Nanobody substitutions at an interface with RuvA

The target is Holliday junction branch migration complex subunit RuvA, from a Marinimicrobia bacterium.

Target sequence: MIESIKGILNKKDPTLAIIDVGGIRLGVNITLSTYEKLGDIDASIELLTYLNVREDIMELYGFFDSSERYLFKQLTSVNGIGPKSALNILSGTSPNSFKKNIINGDIGSLTSIPGIGTKTAKRIIIELKDKFIDGGETVDLGFQLDSNEKDTIDDVVKVLLSLGYNRNLIDKAVSKIATKEVLKDDLENIIKMTLKKL

Starting nanobody, numbered sequentially along the chain: QVQLVESGGGLVQAGGSLRLSCTASGYTFRILLMAWYRQAPGKERELVAAILFLGFTNYADSVKGRFTISRDNTKNTVSLQMDSLKPEDTAVYYCNALALPKGRRRLYDFWGQGTQVTVSS

Folding the sequences together gives this model.
Amino acid sequence: MIESIKGILNKKDPTLAIIDVGGIRLGVNITLSTYEKLGDIDASIELLTYLNVREDIMELYGFFDSSERYLFKQLTSVNGIGPKSALNILSGTSPNSFKKNIINGDIGSLTSIPGIGTKTAKRIIIELKDKFIDGGETVDLGFQLDSNEKDTIDDVVKVLLSLGYNRNLIDKAVSKIATKEVLKDDLENIIKMTLKKL
Amino acid sequence: QVQLVESGGGLVQAGGSLRLSCTASGYTFRILLMAWYRQAPGKERELVAAILFLGFTNYADSVKGRFTISRDNTKNTVSLQMDSLKPEDTAVYYCNALALPKGRRRLYDFWGQGTQVTVSS
């Protein structure tokens, strides 16, 4: 499994980046959002990745942040949604807007994406809604989380949901305070810090 | 194991009052949040009121100004004072605690068995 790649940007298109890693030039399928963040040709860049391996195909998918990669993985878990379709969906909306539309059951926002019909939109909502509502989604913090860090965030979210706060407000507050160091603190202290940002 | 014991439910006329009480007992634990939920027949369970270990409270809009949650940390007891009761408040009321039991790394949900509140018109 390839977690990320770091190298020199050789070429970029809205759907593809070519990254030179020590003389090996890797083609990486990307979203429009990631394309806009790539920077200049010949600059050093790092992308989070997902390797799709089939019988006779190896495809590398790249993401600028872990929020995008998380949603890509969730989308590809839906029956009938392949990697190309998942990229297309993510190019049409932000991660936070997408989650909000799923939680709200907004079929219209999904069907406005080319290639997404009503049946597919309903399937996406049915399969992902409870995952995003019940805290099955991971808050995106712009860095990789280990198992203990994810558990700590899930517990903070659970307390604040039980206190009656909206999930989007909780995610925003967590993103403002969470660092690798803060996530090592006692749960009570993390809750105190998060409350100050609500 | 943490056990939650509810009391104070019953039948009351509209405009009346009830006080629900819930005591947490058992194994050594730290309770981070206590809450009351309710579930009317054919409806989803909904949050009524919650109180955090820091004293922060929140209330459902439908009960704000009529219900008051309070917590006695020395007795691990949470109370819900319910005033100006309406027939719409009729439901089974459940006590909930989010706690860290000794020797555990994760937050655990604990629920009481529920107590019936019936408000007659």

All structures and binding changes here are computational predictions, not measurements.

1. What does Leu54Ile + Asn58Pro do to the starting design, our first incumbent? In the binder's CDR2 loop, Leu54 lies against target Lys192, and Asn58 hydrogen-bonds to the backbone of target Leu163. Affinity is expected to stay about the same, so the incumbent remains. Ile54 keeps the Lys192 contact, Pro58 rests on Leu163, and binder Phe56 shifts from target Leu195 to Leu163 and Tyr165. The new packing may offset the lost hydrogen bond.

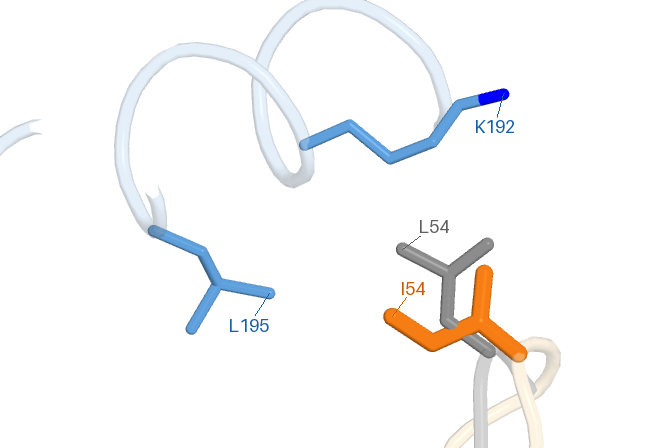
Leu54Ile beside Lys192 and Leu195, with the old side chain gray, the new one orange and target residues blue. In every panel, a dashed line is a polar contact in that particular model; the text follows the consensus of the predictions, so the two can differ.

2. How does Leu52Gln fare, where the CDR2 leucine sits against target Leu163? It is predicted to destabilize the complex and is dropped. Gln52 still reaches Leu163, but a polar amide is probably a poorer partner for that hydrophobic side chain.

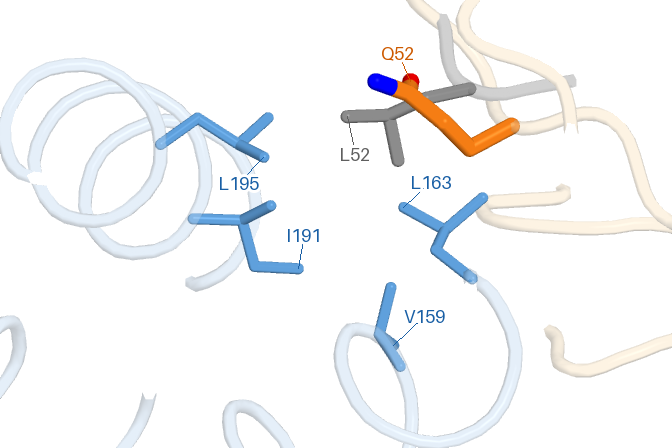
Leu52Gln with target Val159, Leu163, Ile191 and Leu195.

3. What follows from Phe56Trp + Asn58Asp + Leu107Phe + Asp109Glu? Binder Phe56 touches target Leu195, and Asn58 bonds to the Leu163 backbone. In CDR3, Leu107 meets target Asp155 through packing and its own backbone hydrogen bond, while Asp109 forms a salt bridge with target Lys158. The combination is expected to reduce affinity sharply and is discarded. No reliable binding arrangement emerges, leaving the cause unresolved.

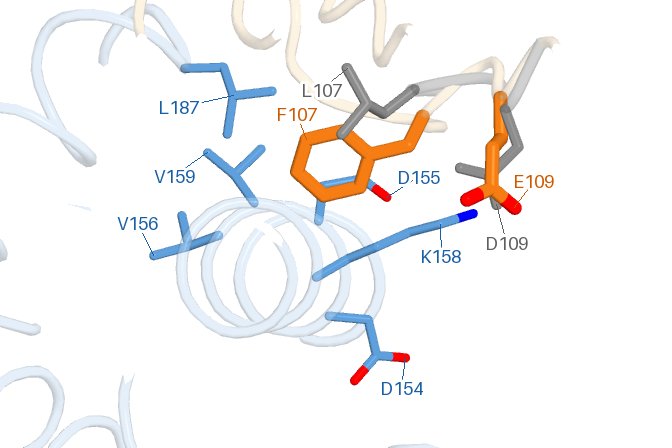
Leu107Phe + Asp109Glu, overlaid on the earlier pose, near target Asp155, Lys158 and Val159.

4. What about Phe56Trp alone, enlarging the ring that contacts target Leu195? The complex is predicted to be about as stable as before, and the incumbent stays. Trp56 leaves Leu195 and only grazes target Leu163 and Tyr165. The Leu195 contact therefore seems dispensable, and this substitution by itself does not explain design 3.

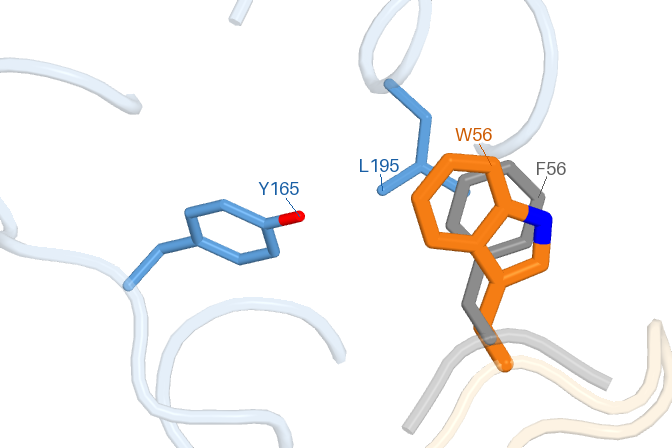
Phe56Trp with target Tyr165 and Leu195.

5. How does the complex respond to Leu33Ile + Leu98Pro + Leu107Phe + Asp109Arg? Leu33 in CDR1 covers target Ser162 and Leu163. In CDR3, Leu98 lies on target Lys158 and Val159, Leu107 holds Asp155, and Asp109 pairs with Lys158. This set is predicted to destabilize the complex greatly and is dropped. Its placement is uncertain. Arginine could repel Lys158 and proline could distort the loop, but neither is tested alone.

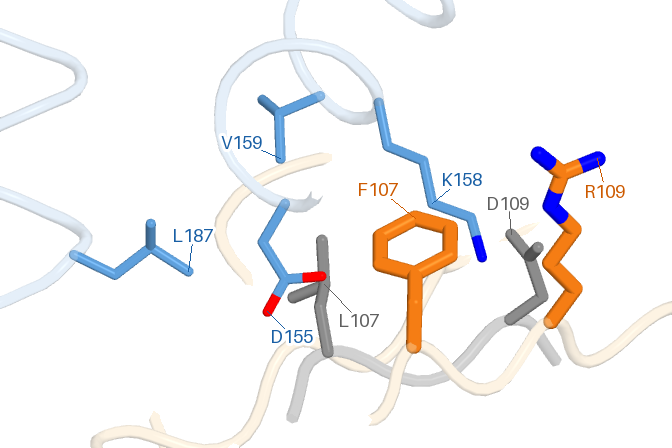
Leu107Phe + Asp109Arg, overlaid on the earlier pose, near target Asp155, Lys158 and Val159.

6. What comes of Leu33Tyr + Arg104Ser? Binder Leu33 rests on target Ser162 and Leu163, while Arg104 in CDR3 has no lasting partner. The pair is expected to enhance affinity, and this design becomes the incumbent. Tyr33 keeps both contacts and adds a hydrogen bond to the Ser162 backbone, while binder Leu100 now meets target Leu187. Ser104 has no regular target contact either. The added interactions may help, but the two substitutions cannot be credited separately.

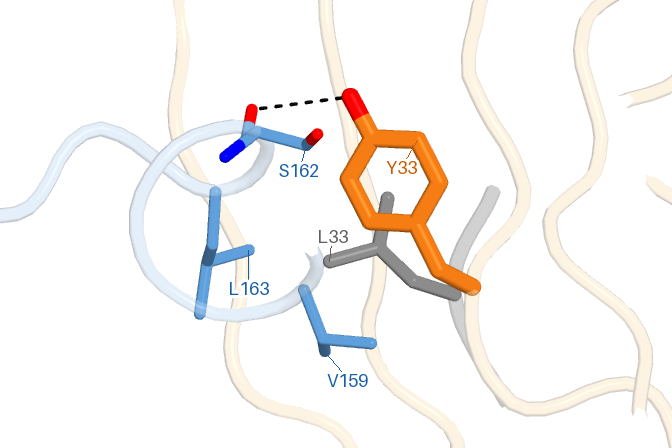
Leu33Tyr with target Val159, Ser162 and Leu163.

7. What is the effect of Leu32Met + Tyr33Trp + Phe56Met + Leu107Val? Leu32 in CDR1 contacts target Leu187 and Glu188, and Tyr33 sits on Ser162 and Leu163, bonding to the former. Binder Phe56 and Leu107 touch target Leu195 and Asp155, respectively. Together they are expected to reduce affinity greatly, so the incumbent stands. No dependable pose is found, though altering all three loops may disrupt their joint fit.

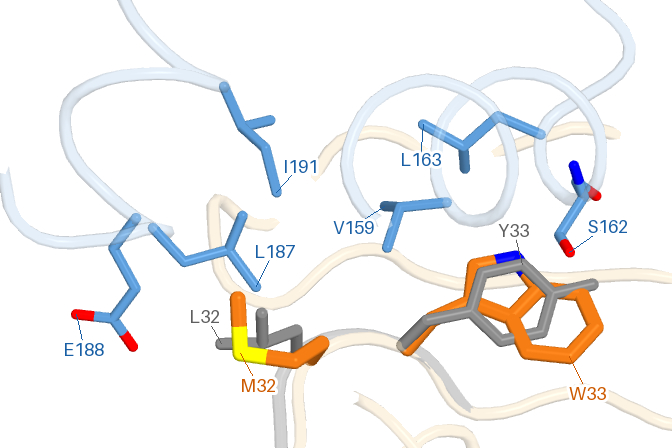
Leu32Met + Tyr33Trp near target Ser162, Leu163, Leu187 and Glu188.

8. How does Ala50Trp + Phe53Tyr change things in CDR2? Ala50 only brushes target Ser162 and Leu163, while Phe53 lies against target Glu188 and Ile191. The pair is predicted to destabilize the complex severely and is set aside. The binder cannot be placed with confidence. Crowding by tryptophan in an alanine's space is plausible, although the added hydroxyl at 53 could also matter.

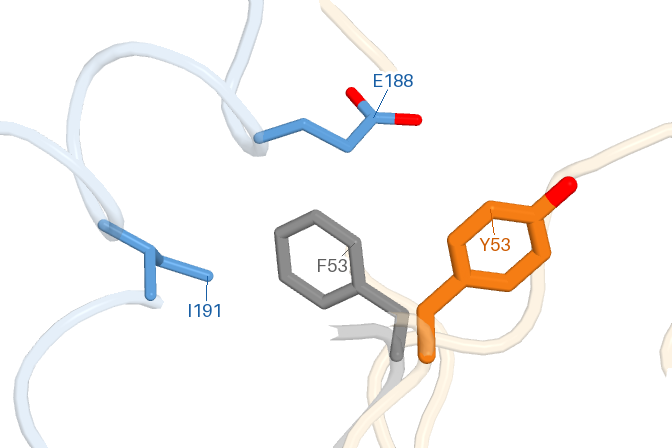
Phe53Tyr, overlaid on the earlier pose, with target Glu188 and Ile191.

9. What happens with Arg106Gly? This CDR3 arginine lies against target Asp151 and forms salt bridges with both Asp151 and Asp155. The substitution is expected to reduce affinity sharply and is not kept. No convincing complex emerges. Glycine removes the positive charge and loosens the backbone, so Arg106 probably anchors the loop to this acidic patch.

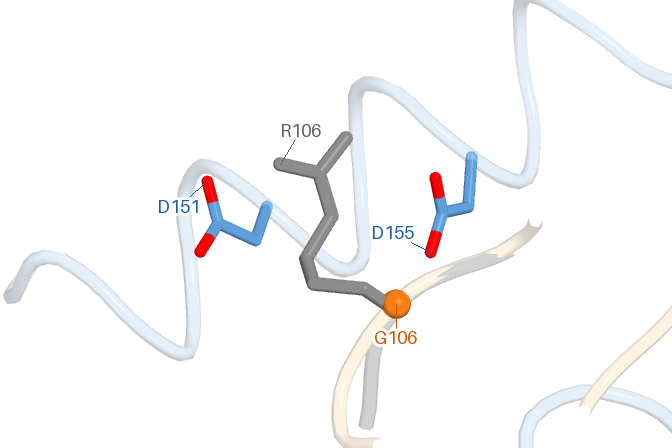
Arg106Gly with target Asp151 and Asp155.

10. How does Phe56Asn fare, replacing the binder ring on target Leu195 with a small amide? It is predicted to stabilize the complex, giving a new incumbent. Asn56 only skims target Leu163, Tyr165 and Leu195, so contacts do not explain the gain. Since tryptophan made little difference, this may be an edge position better suited to a small polar residue than to a ring.

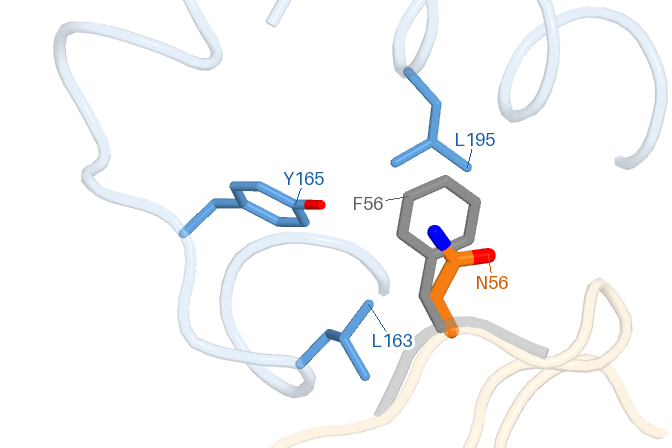
Phe56Asn with target Leu163, Tyr165 and Leu195.

11. What does Tyr33Leu + Phe53Trp + Leu100Val + Lys102Arg bring? Binder Tyr33 bonds to target Ser162 and covers it and Leu163. Phe53 meets target Glu188 and Ile191, Leu100 meets Leu187, and Lys102 in CDR3 has no stable partner. The set is expected to enhance affinity, and all four substitutions enter the incumbent. Trp53 extends the packing to Lys192, Leu33 packs without the hydrogen bond, Val100 scarcely reaches Leu187, and Arg102 remains unpartnered. Binder Asn56 settles on Leu163, Asn58 moves its backbone partner from Leu163 to Ser162, and Leu107 gains target Lys158. The broader ring may contribute, though it is not isolated, and the Tyr33 bond appears inessential.

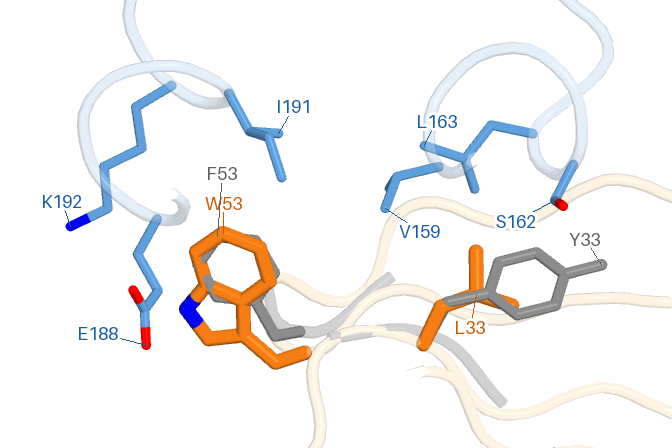
Tyr33Leu + Phe53Trp near target Ser162, Leu163, Glu188, Ile191 and Lys192.

12. What results from Leu52Ser + Leu54Gly + Asn56Phe + Asn58Glu in CDR2? Leu52, Asn56 and Asn58 all touch target Leu163, Asn58 also bonds to the Ser162 backbone, and Leu54 lies on target Lys192. The set is predicted to destabilize the complex strongly and is dropped. Ser52 and Gly54 lose steady contact, Phe56 returns to target Leu195, and Glu58 touches Leu163 without the hydrogen bond. Binder Asp109 adds packing against target Lys158, apparently too little to offset the losses in CDR2.

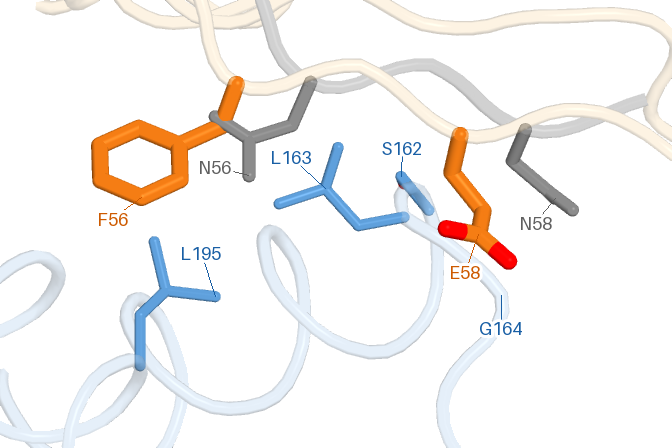
Asn56Phe + Asn58Glu with target Ser162, Leu163, Gly164 and Leu195.

13. How does Leu52Met + Leu107Trp compare? Binder Leu52 contacts target Leu163, while Leu107 spans target Asp155, Lys158 and Val159 and bonds to Asp155 through its own backbone. Here the substitutions are expected to reduce affinity, leaving the incumbent in place. Met52 additionally reaches Leu195, and Trp107 keeps the packing while bonding to the Asp155 backbone instead. However, Lys158 loses its contact with binder Leu98 and its salt bridge with Asp109, perhaps because the bulky ring displaces them.

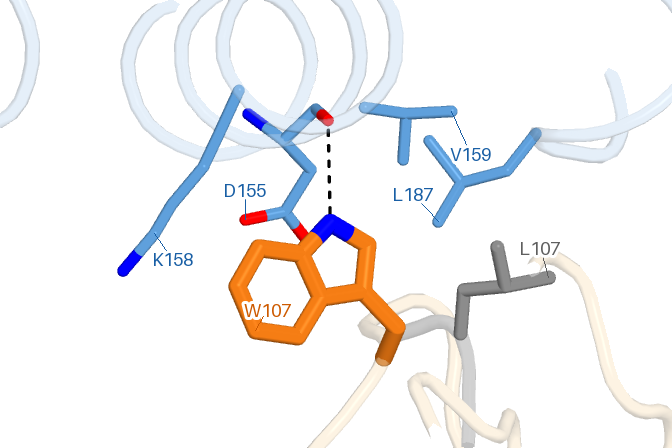
Leu107Trp with target Asp155, Lys158, Val159 and Leu187.

14. What does Arg30Ser + Asn56Phe + Asn58Glu + Arg106Ser do? Arg30 in CDR1 forms a salt bridge with target Glu188, as Arg106 does with Asp151 and Asp155. Both binder asparagines touch target Leu163, and Asn58 bonds to Ser162. This design is predicted to destabilize the complex greatly and is discarded. It yields no trustworthy pose. Given design 9, losing Arg106 could be enough, so the separate importance of Arg30 stays unknown.

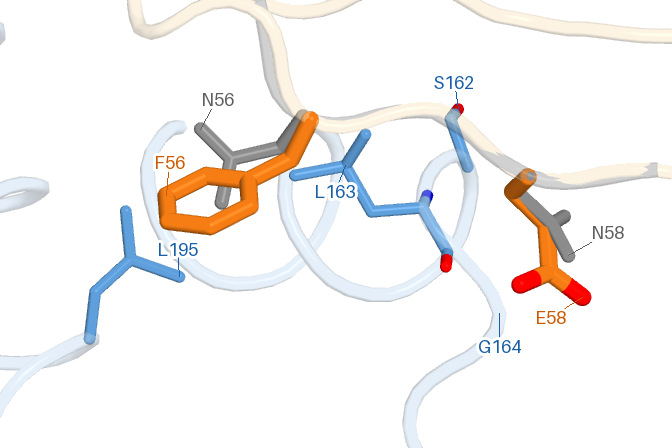
Asn56Phe + Asn58Glu, overlaid on the earlier pose, near target Ser162, Leu163 and Leu195.

15. What changes with Ala50Ser, where the binder's alanine lightly touches target Ser162? Affinity is expected to be essentially unchanged, and the incumbent is retained. Ser50 bonds to the Ser162 backbone, but binder Asn58 loses its own bond there, and Arg105 in CDR3 loses its packing on target Lys184. One hydrogen bond seems simply to replace another.

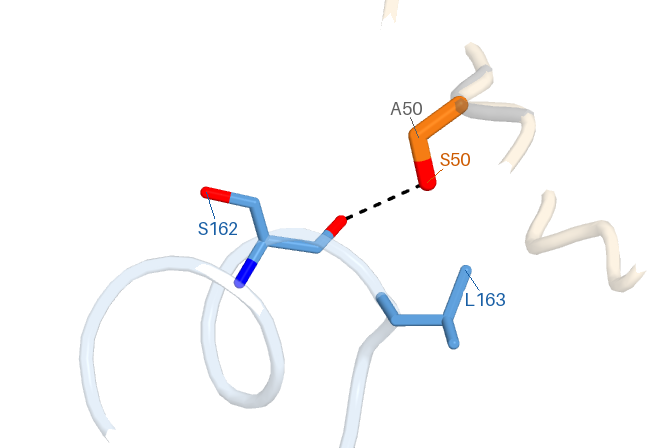
Ala50Ser with target Ser162 and Leu163, the old binder overlaid on the new pose.

16. What follows from Leu52Trp + Thr57Gly + Asn58Tyr + Leu98Arg? Binder Leu52 and Asn58 rest on target Leu163, Thr57 grazes it, and Asn58 bonds to Ser162. Leu98 lies on target Lys158 and Val159. These substitutions are expected to reduce affinity drastically and are not kept. With no credible pose, crowding around Leu163 and repulsion from Lys158 remain only possibilities.

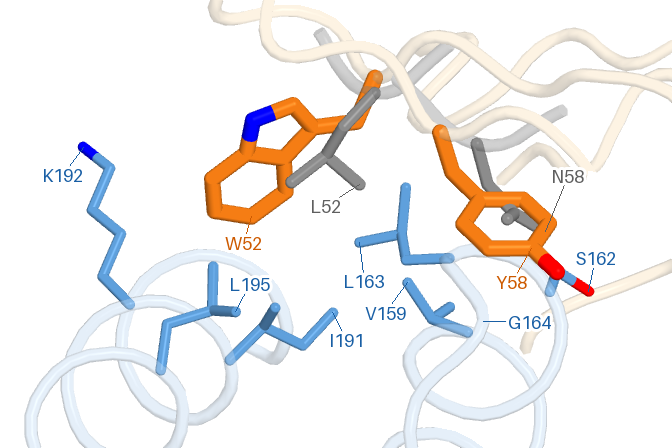
Leu52Trp + Asn58Tyr near target Val159, Ser162, Leu163 and Leu195.

The best overall is design 11, which has a confidently modelled interface and is expected to enhance affinity greatly over the start. It carries Phe53Trp + Phe56Asn + Leu100Val + Lys102Arg + Arg104Ser, with position 33 back to leucine.

Final sequence: QVQLVESGGGLVQAGGSLRLSCTASGYTFRILLMAWYRQAPGKERELVAAILWLGNTNYADSVKGRFTISRDNTKNTVSLQMDSLKPEDTAVYYCNALAVPRGSRRLYDFWGQGTQVTVSS

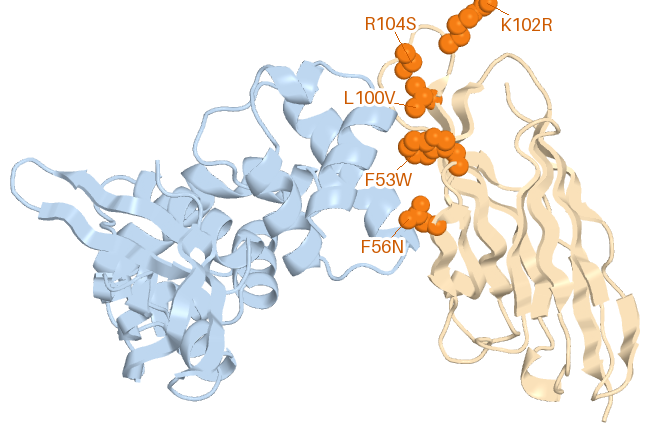
The final complex, with the target pale blue, the binder pale orange and side chains that differ from the start as orange spheres.

The predictions favor a binder that combines hydrophobic packing with complementary charges. The clearest charge preference is Arg106 facing target Asp151 and Asp155. Binder Arg30 pairs with target Glu188, Asp109 pairs with Lys158, and Arg105 bonds to the target backbone from Leu183 to Asp185, though none of these three is tested alone.

Around target Leu163, the favored design has leucines at 33 and 52 and asparagines at 56 and 58, with alanine or serine fitting at 50. Binder Leu98 and Leu107 cover target Lys158 and Val159, Leu32 covers Leu187, and Trp53 spreads over Glu188, Ile191 and Lys192, with Leu54 also on Lys192.

The predictions argue against removing Arg106, putting glutamine at 52 or restoring a ring at 56. Large aromatic residues at 50, 52 or 107 also look risky, although that evidence comes only from combined substitutions.